Student: The target is a Ferrous iron transporter FeoA-like domain-containing protein from Bacillales: MASTSCSLLRLQPGSTGSIHRIEGMNPILRRRLADLGVSEGVMIRLKGKGPFLGPITLECNGQLFAIRRKEASMIEVNVS
The starting binder is an antibody Fv: VH: QVQLVQSGAEVKKPGASVKVSCKASGYTFTSYDISWVRQAPGQGLEWMGVINYRGDTLYAQKLQGRVTMTTDTSTSTAYMELRSLRSDDTAVYYCARLSRYGLDVWGQGTTVTVSS VL: DIQMTQSPSSLSASVGDRVTITCRASEDESYWVSWYQQKPGKAPKLLIYADDKLQTGVPSRFSGSGSGTDFTLTISSLQPEDFATYYCQQLEPPFTFGQGTKLEIK

Computed backbone of the complex, before any changes:
Amino acid sequence: MASTSCSLLRLQPGSTGSIHRIEGMNPILRRRLADLGVSEGVMIRLKGKGPFLGPITLECNGQLFAIRRKEASMIEVNVS
Amino acid sequence: QVQLVQSGAEVKKPGASVKVSCKASGYTFTSYDISWVRQAPGQGLEWMGVINYRGDTLYAQKLQGRVTMTTDTSTSTAYMELRSLRSDDTAVYYCARLSRYGLDVWGQGTTVTVSS
Amino acid sequence: DIQMTQSPSSLSASVGDRVTITCRASEDESYWVSWYQQKPGKAPKLLIYADDKLQTGVPSRFSGSGSGTDFTLTISSLQPEDFATYYCQQLEPPFTFGQGTKLEIK
Repeated sequence: MASTSCSLLRLQPGSTGSIHRIEGMNPILRRRLADLGVSEGVMIRLKGKGPFLGPITLECNGQLFAIRRKEASMIEVNVS
Repeated sequence: QVQLVQSGAEVKKPGASVKVSCKASGYTFTSYDISWVRQAPGQGLEWMGVINYRGDTLYAQKLQGRVTMTTDTSTSTAYMELRSLRSDDTAVYYCARLSRYGLDVWGQGTTVTVSS
Repeated sequence: DIQMTQSPSSLSASVGDRVTITCRASEDESYWVSWYQQKPGKAPKLLIYADDKLQTGVPSRFSGSGSGTDFTLTISSLQPEDFATYYCQQLEPPFTFGQGTKLEIK
């Protein structure tokens, strides 16, 4: 069966997805995301994209945080 | 054909200002950012800053306060102005289009010579 | 600010050689890196973007890779037209370039 997932980086601002997979991420950031409750199956919203390839602002479990675009590309989401 | 065409060479005295233009053609100007990069004789590439169609900018910290970048969307043209010129500002100045995590189209370069 | 340190600063190689140029980031962060070729008197030309993606029209003998803070540009079989200076650039603001690597063909 073909996957319906896409990279988090491809979401439009304001869109949500559920986390399908996180691959290749640096262990320190992965641990920080886990502390924020960011894990497979959790809903995540893309709030905005910084200009000039700047950081991506995300909302998860009521918390706002930012990650780099390359890091966002490592998060695959199922689109609802 | 995507291309960036820059204004011609300039000779300036220390303390003067220079304004270089970069006219874009062959693509939707408002879809891509423009970065400015300079290269002193015999030296490497130095990133100066970037501007989007809305006029938002980000400058290299070294140049903050001396550089102004602007755009004119009606003519698809980006501009870079460098003030209070010094002899070490002598360089070739390039504009380049930022696309998909790289500067994929470059202008031909504008030589600016600062000498007394 | 991230600093990008290229090595070597210059090298000489023969046609047909495999050449590797290295770029090291000063911070262990997740950055994309691009690579450029510049011939004397010409504007730089994009070769590789997003670490390892080949720009349209660039010969397949060019390849890029990256892991952690170390990024490489490889020319698998050097040709006479590859005489140039090569630059890396990190693509997280403030878009810092490496110092350059001059490749001379023997």
Where do they meet?

Tutor: Target loop residues Phe52 and Leu53 sit among side chains from the heavy chain (HC) and light chain (LC), while the LC also covers the charged stretch from Arg68 to Glu71. All structures and outcomes here are computed, not measured. Numbering is sequential along each chain, and residues without HC or LC are the target's.

Student: What does HC Asn52Arg/LC Ser30Asp/LC Phe95Leu do?

Tutor: HC Asn52 touches Phe52, LC Ser30 meets Lys70 and Glu71, and LC Phe95 lies against Phe52 and Leu53. Predicted affinity is lower. The arginine adds Pro51, and the aspartate hydrogen-bonds to Asn26 but sits near like-charged Glu71. LC Leu95 falls out of contact and LC Leu91 loses Leu53, so weaker hydrophobic packing may be the cost.

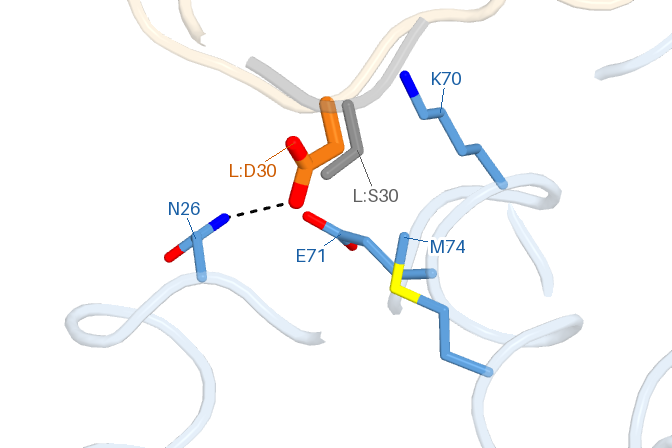
LC Ser30Asp beside Asn26, Lys70 and Glu71, with the old side chain gray, the new one orange and target residues blue. The close-ups each come from a single predicted structure, whose polar contacts are dashed; the discussion ignores those that don't recur across predictions.

Student: And HC Ile51Trp/LC Phe95Val?

Tutor: HC Ile51 only grazes Phe52, whereas LC Phe95 contacts both Phe52 and Leu53. The calculation disfavors this mutant. Tryptophan remains peripheral, and valine, probably too short to replace the ring, makes no consistent contact.

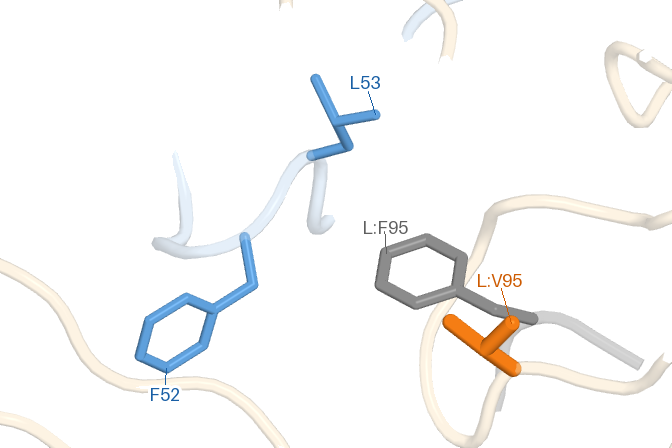
LC Phe95Val with Phe52 and Leu53.

Student: What about HC Asp33Lys/HC Leu98Ile/LC Phe95Ile?

Tutor: HC Asp33 borders Phe52, HC Leu98 touches Leu53, and LC Phe95 meets both. This mutant is much less likely to bind, by the model, and cannot be placed reliably. A charge reversal and two β-branched side chains arrive together, so the cause is unresolved.

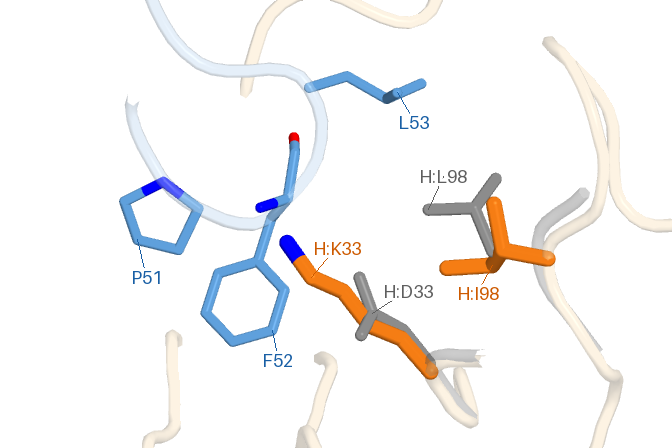
HC Asp33Lys/HC Leu98Ile, overlaid on the incumbent's pose, with Phe52 and Leu53.

Student: How does HC Asn52Pro/HC Leu98Ile fare?

Tutor: The original residues contact Phe52 and Leu53, respectively. The pair is predicted to be severely damaging, leaving no trustworthy arrangement. Proline could distort the second HC loop, though the isoleucine may contribute too.

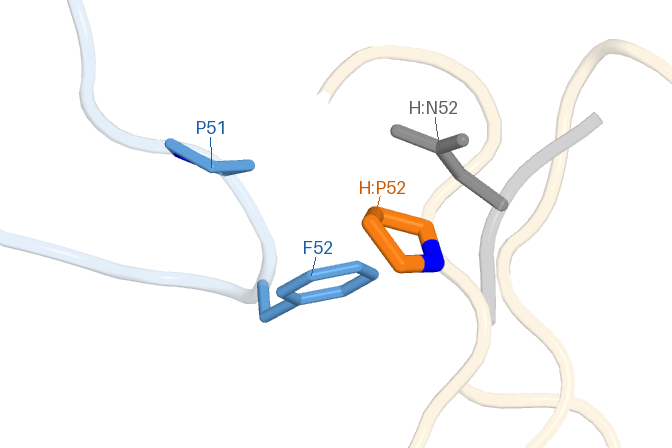
HC Asn52Pro, overlaid on the incumbent's pose, with Pro51 and Phe52.

Student: What happens with HC Ile51Asn/HC Asp56Trp?

Tutor: HC Ile51 skims Phe52, and HC Asp56 rests against it. Predicted affinity is far lower, and the docking is uncertain. Tryptophan may be too bulky here, or asparagine may remove hydrophobic support from the antibody loop.

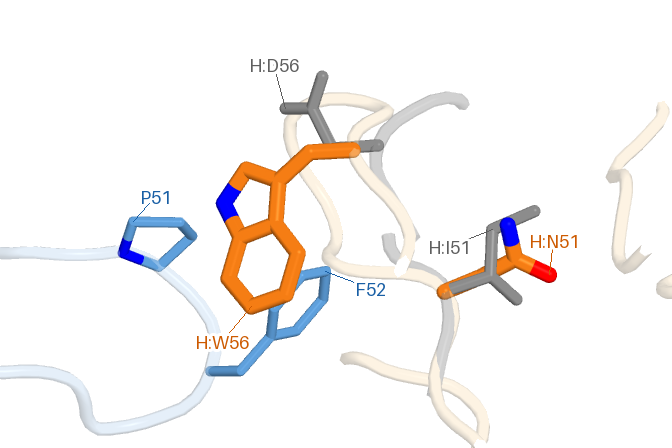
HC Ile51Asn/HC Asp56Trp, overlaid on the incumbent's pose, with Pro51 and Phe52.

Student: And LC Glu92Asp/LC Phe95His?

Tutor: LC Glu92 forms a salt bridge with Arg68, and LC Phe95 adjoins Phe52 and Leu53. The calculation favors this mutant, which becomes the incumbent. Aspartate keeps the bridge, while histidine stays against Phe52 and hydrogen-bonds to its backbone, although HC Asp56 loosens its contact. A ring that also satisfies a backbone polar group is a plausible gain, but neither edit is isolated.

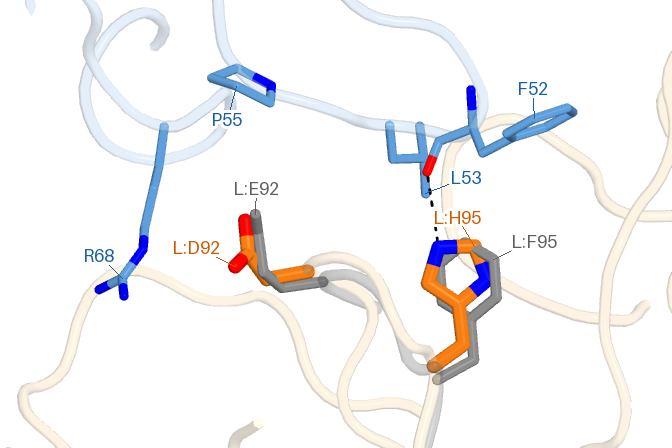
LC Glu92Asp/LC Phe95His with Phe52, Leu53 and Arg68.

Student: What comes of HC Val50Leu/HC Arg100Ser/LC Asp28Asn?

Tutor: HC Val50 touches Phe52, HC Arg100 lies near like-charged Arg10, and LC Asp28 brushes Arg68. By the model, binding is much less likely. Leucine still meets Phe52, serine grazes Leu53, and asparagine has no regular partner. Removing a repulsion ought to help, so the contacts do not explain a drop this large.

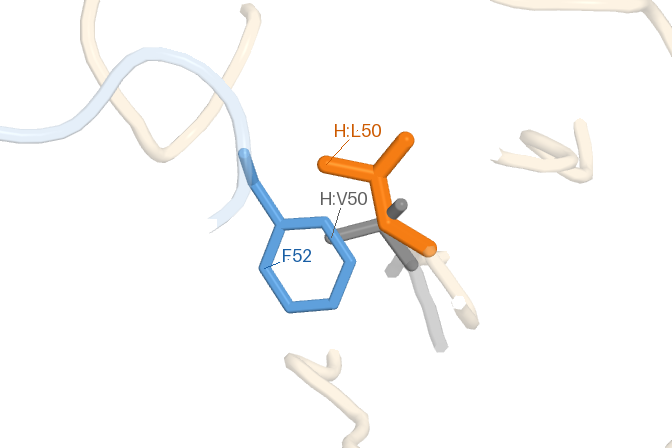
HC Val50Leu with Phe52.

Student: How about HC Leu98Ile/LC Pro93Arg?

Tutor: HC Leu98 contacts Leu53, and LC Pro93 lies along Phe52, Leu53 and Gly54. The edits are predicted to be damaging. Arginine keeps Phe52 and hydrogen-bonds to the Pro51 backbone, and HC Asp56 and HC Tyr101 gain contacts. However, isoleucine scarcely reaches Leu53, and losing the proline's close fit probably adds to the cost.

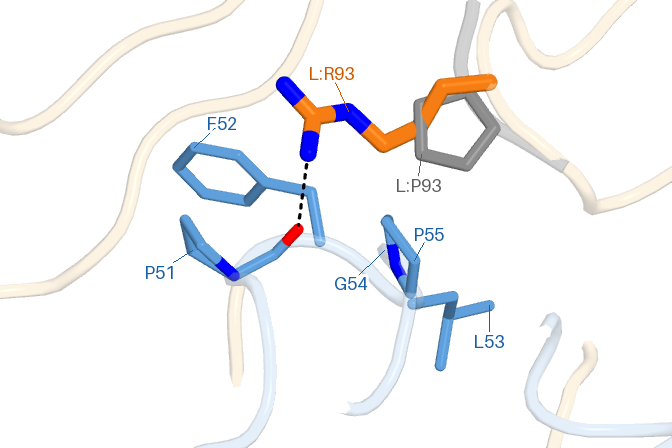
LC Pro93Arg with the target loop from Pro51 to Pro55.

Student: What of HC Val50Asp/LC Ser30Thr/LC Asp51Ser?

Tutor: HC Val50 adjoins Phe52, LC Ser30 hydrogen-bonds to Glu71, and LC Asp51 forms a salt bridge with Lys70. The calculation strongly disfavors this mutant and yields no dependable complex. Placing a charge against the phenyl ring and removing a salt bridge could each be costly.

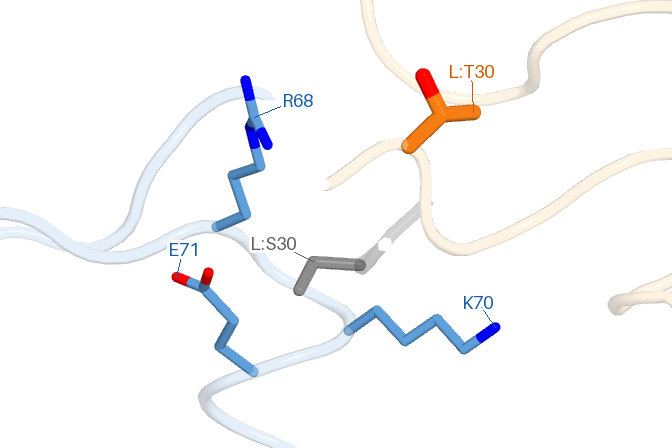
LC Ser30Thr, overlaid on the incumbent's pose, with Arg68, Lys70 and Glu71.

Student: And HC Asp56Leu/LC Tyr31Val?

Tutor: HC Asp56 now only skims Phe52. LC Tyr31 leans on Arg68 and hydrogen-bonds to Lys70 through its backbone. Predicted affinity is higher, making this the incumbent. Leucine covers Pro51 and Phe52, which likely suits those nonpolar rings better than a carboxylate does. Valine gives up the Arg68 contact but retains the backbone bond, which needs no particular side chain. Elsewhere, LC Trp32 gains Leu9 and LC Pro93 loses Phe52.

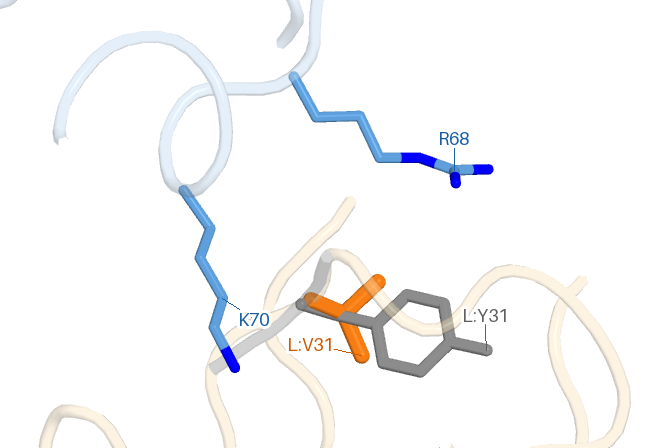
LC Tyr31Val with Arg68 and Lys70.

Student: What does HC Asp33Met/HC Ile51Phe give?

Tutor: HC Asp33 sits against Phe52, with HC Ile51 at its fringe. The model makes this mutant far less likely to bind, with no settled placement. Both side chains grow, so crowding may outweigh any benefit of extra hydrophobic surface.

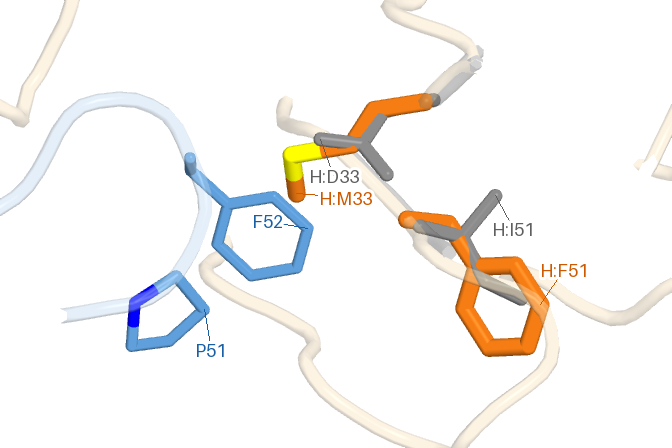
HC Asp33Met/HC Ile51Phe, overlaid on the incumbent's pose, with Pro51 and Phe52.

Student: How does HC Val50Pro/LC His95Arg compare?

Tutor: Both old residues touch Phe52, and the histidine also bonds to its backbone. The change is predicted to be highly damaging, and the complex is ill-defined. Proline may disrupt the antibody strand, while arginine can donate hydrogen bonds but probably cannot fit like a compact ring.

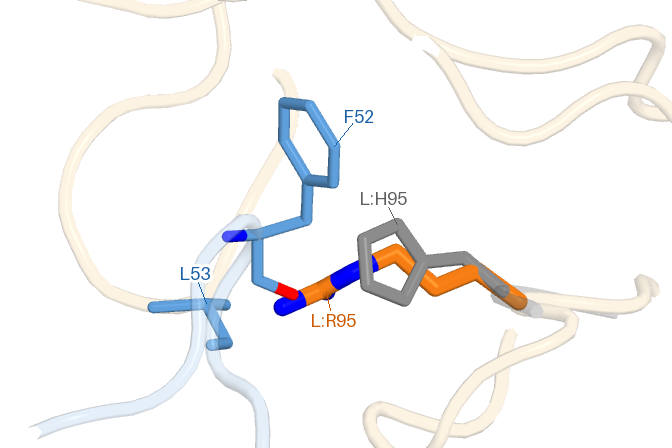
LC His95Arg, overlaid on the incumbent's pose, with Phe52 and Leu53.

Student: And HC Leu58Tyr/HC Ser99Pro?

Tutor: HC Leu58 flanks Phe52, and HC Ser99 lightly touches Leu53. This mutant has lower predicted affinity. Tyrosine keeps the Phe52 contact, and proline makes no lasting one. So small a contact change explains little, though proline could reshape the third HC loop.

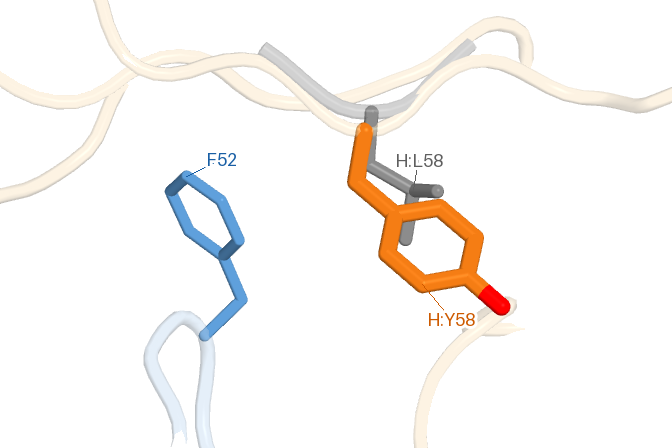
HC Leu58Tyr with Phe52.

Student: What about HC Leu58Val/LC Pro93Leu?

Tutor: HC Leu58 meets Phe52, while LC Pro93 rests on Leu53 and Gly54. The pair is heavily disfavored by the calculation. Both new side chains touch Phe52, and LC Glu29 gains Arg68, but LC position 93 leaves Leu53 and Gly54. As with arginine there, the loss suggests that proline's shape matters.

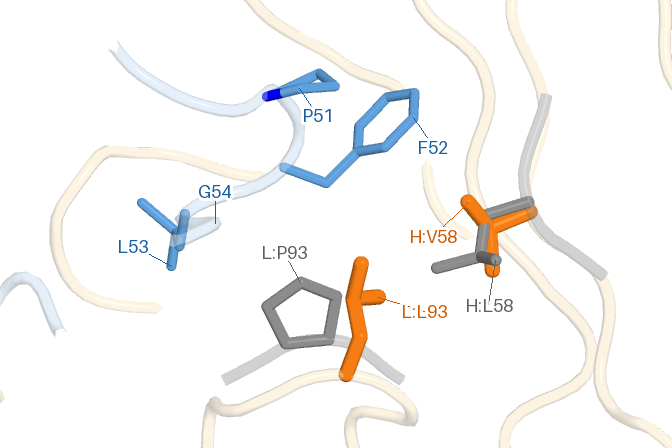
HC Leu58Val/LC Pro93Leu with Phe52, Leu53 and Gly54.

Student: What follows from HC Asp33Arg/LC Asp92Ala?

Tutor: HC Asp33 borders Phe52, and LC Asp92 pairs with Arg68. Predicted affinity falls sharply, and no credible docking emerges. Alanine cannot form the salt bridge, and arginine, like lysine and methionine before it, may be too long for HC position 33.

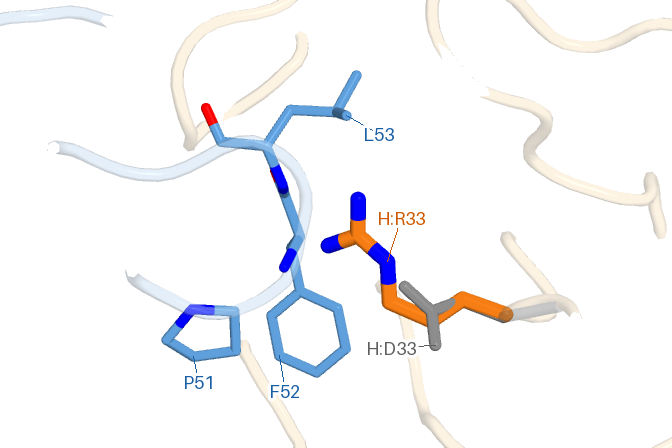
HC Asp33Arg, overlaid on the incumbent's pose, with Pro51, Phe52 and Leu53.

Student: And HC Leu56Phe/LC Leu91Ile?

Tutor: HC Leu56 covers Pro51 and Phe52, and LC Leu91 contacts Leu53. Binding becomes much less likely, by the model, and the orientation is unreliable. Both edits preserve hydrophobicity, which points to shape. The tryptophan result also fits limited room at HC position 56, although both aromatics come with another edit.

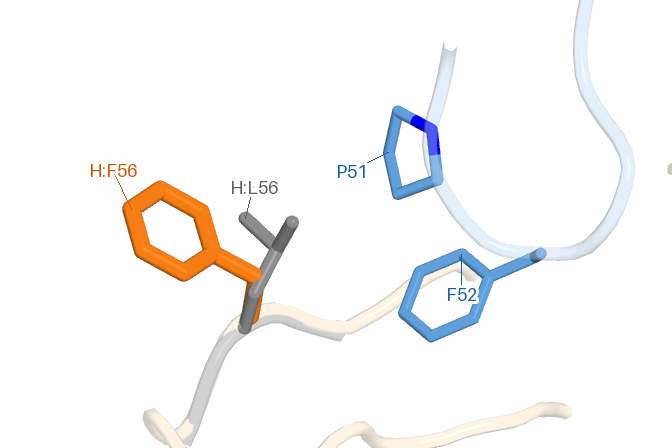
HC Leu56Phe, overlaid on the incumbent's pose, with Pro51 and Phe52.

Student: How does HC Asn52Lys/HC Leu58Phe do?

Tutor: Both original side chains line the space around Phe52. The mutant is predicted to be very damaging, with no well-defined complex. Two larger residues may overfill that space, though arginine and tyrosine at these positions each keep contact in separate mutants.

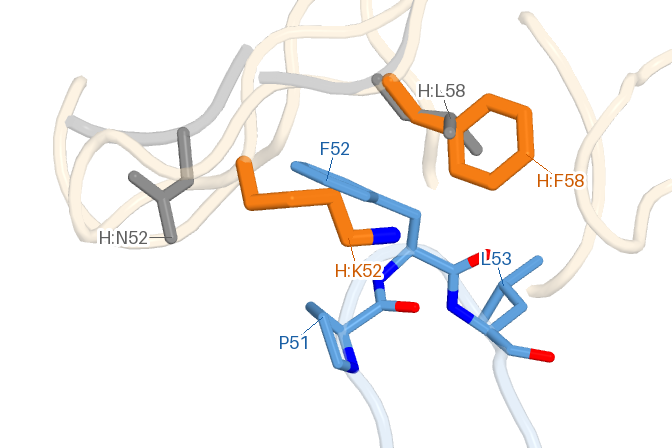
HC Asn52Lys/HC Leu58Phe, overlaid on the incumbent's pose, with Pro51, Phe52 and Leu53.

Student: What about HC Tyr101Arg/LC Glu29Gly/LC Ser30Asp?

Tutor: In the incumbent, HC Tyr101 has no consistent partner, LC Glu29 hydrogen-bonds to Asn26, and LC Ser30 touches Glu71. This mutant is more likely to bind, by the model, and takes over as incumbent. The arginine makes no regular contact, and glycine just brushes Arg68 and Glu71. Aspartate takes up the Asn26 bond, meets Lys70 and Met74, and forms a backbone hydrogen bond with Glu71 despite their like charges. LC Glu27 gains a salt bridge with Arg68. LC Ser30Asp also appears in an earlier, disfavored mutant, so context seems to matter: glycine may let the loop settle while removing a neighboring negative charge.

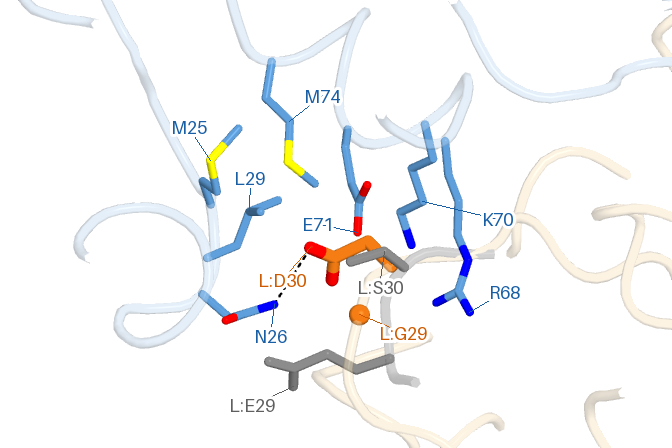
LC Glu29Gly/LC Ser30Asp with Asn26, Arg68, Lys70, Glu71 and Met74.

Student: Which design is best overall?

Tutor: That incumbent, carrying HC Asp56Leu/HC Tyr101Arg and LC Glu29Gly/LC Ser30Asp/LC Tyr31Val/LC Glu92Asp/LC Phe95His. Its predicted affinity is far higher than the starting design's, and its interface is confidently modelled.
Its sequence is: VH: QVQLVQSGAEVKKPGASVKVSCKASGYTFTSYDISWVRQAPGQGLEWMGVINYRGLTLYAQKLQGRVTMTTDTSTSTAYMELRSLRSDDTAVYYCARLSRRGLDVWGQGTTVTVSS VL: DIQMTQSPSSLSASVGDRVTITCRASEDGDVWVSWYQQKPGKAPKLLIYADDKLQTGVPSRFSGSGSGTDFTLTISSLQPEDFATYYCQQLDPPHTFGQGTKLEIK

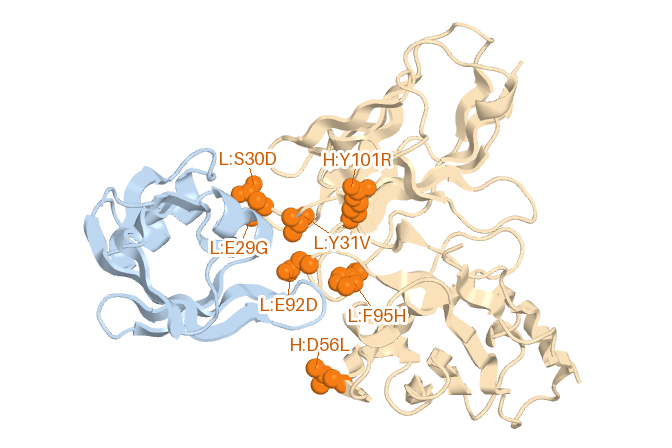
The final complex, with the target pale blue, the binder pale orange and side chains that differ from the start as orange spheres.

Student: So what does this target want from a binder?

Tutor: The predictions favor a snug enclosure for Phe52, built from HC Asp33, HC Val50, HC Asn52 and leucines at HC positions 56, 58 and 98. LC His95 adds a ring that hydrogen-bonds to the target backbone, while LC Leu91 and LC Pro93 hold Leu53.

At the charged stretch, they favor acidic partners: LC Glu27 and LC Asp92 for Arg68, and LC Asp51 for Lys70. LC Trp32 supplies a broad surface against Leu9, Arg69, Lys70 and Ser73. LC Asp30, next to a glycine, bonds to Asn26, and LC positions 30 and 31 provide backbone hydrogen bonds.

They disfavor mutants with long side chains at HC position 33, aromatics at HC positions 56 or 58, isoleucine at HC position 98, or no ring at LC position 95. New prolines in the HC loops, replacement of LC Pro93, and removal of the LC Asp51 or LC Asp92 salt bridge also accompany predicted losses. Every mutant combines edits, so these preferences for individual positions remain inferences.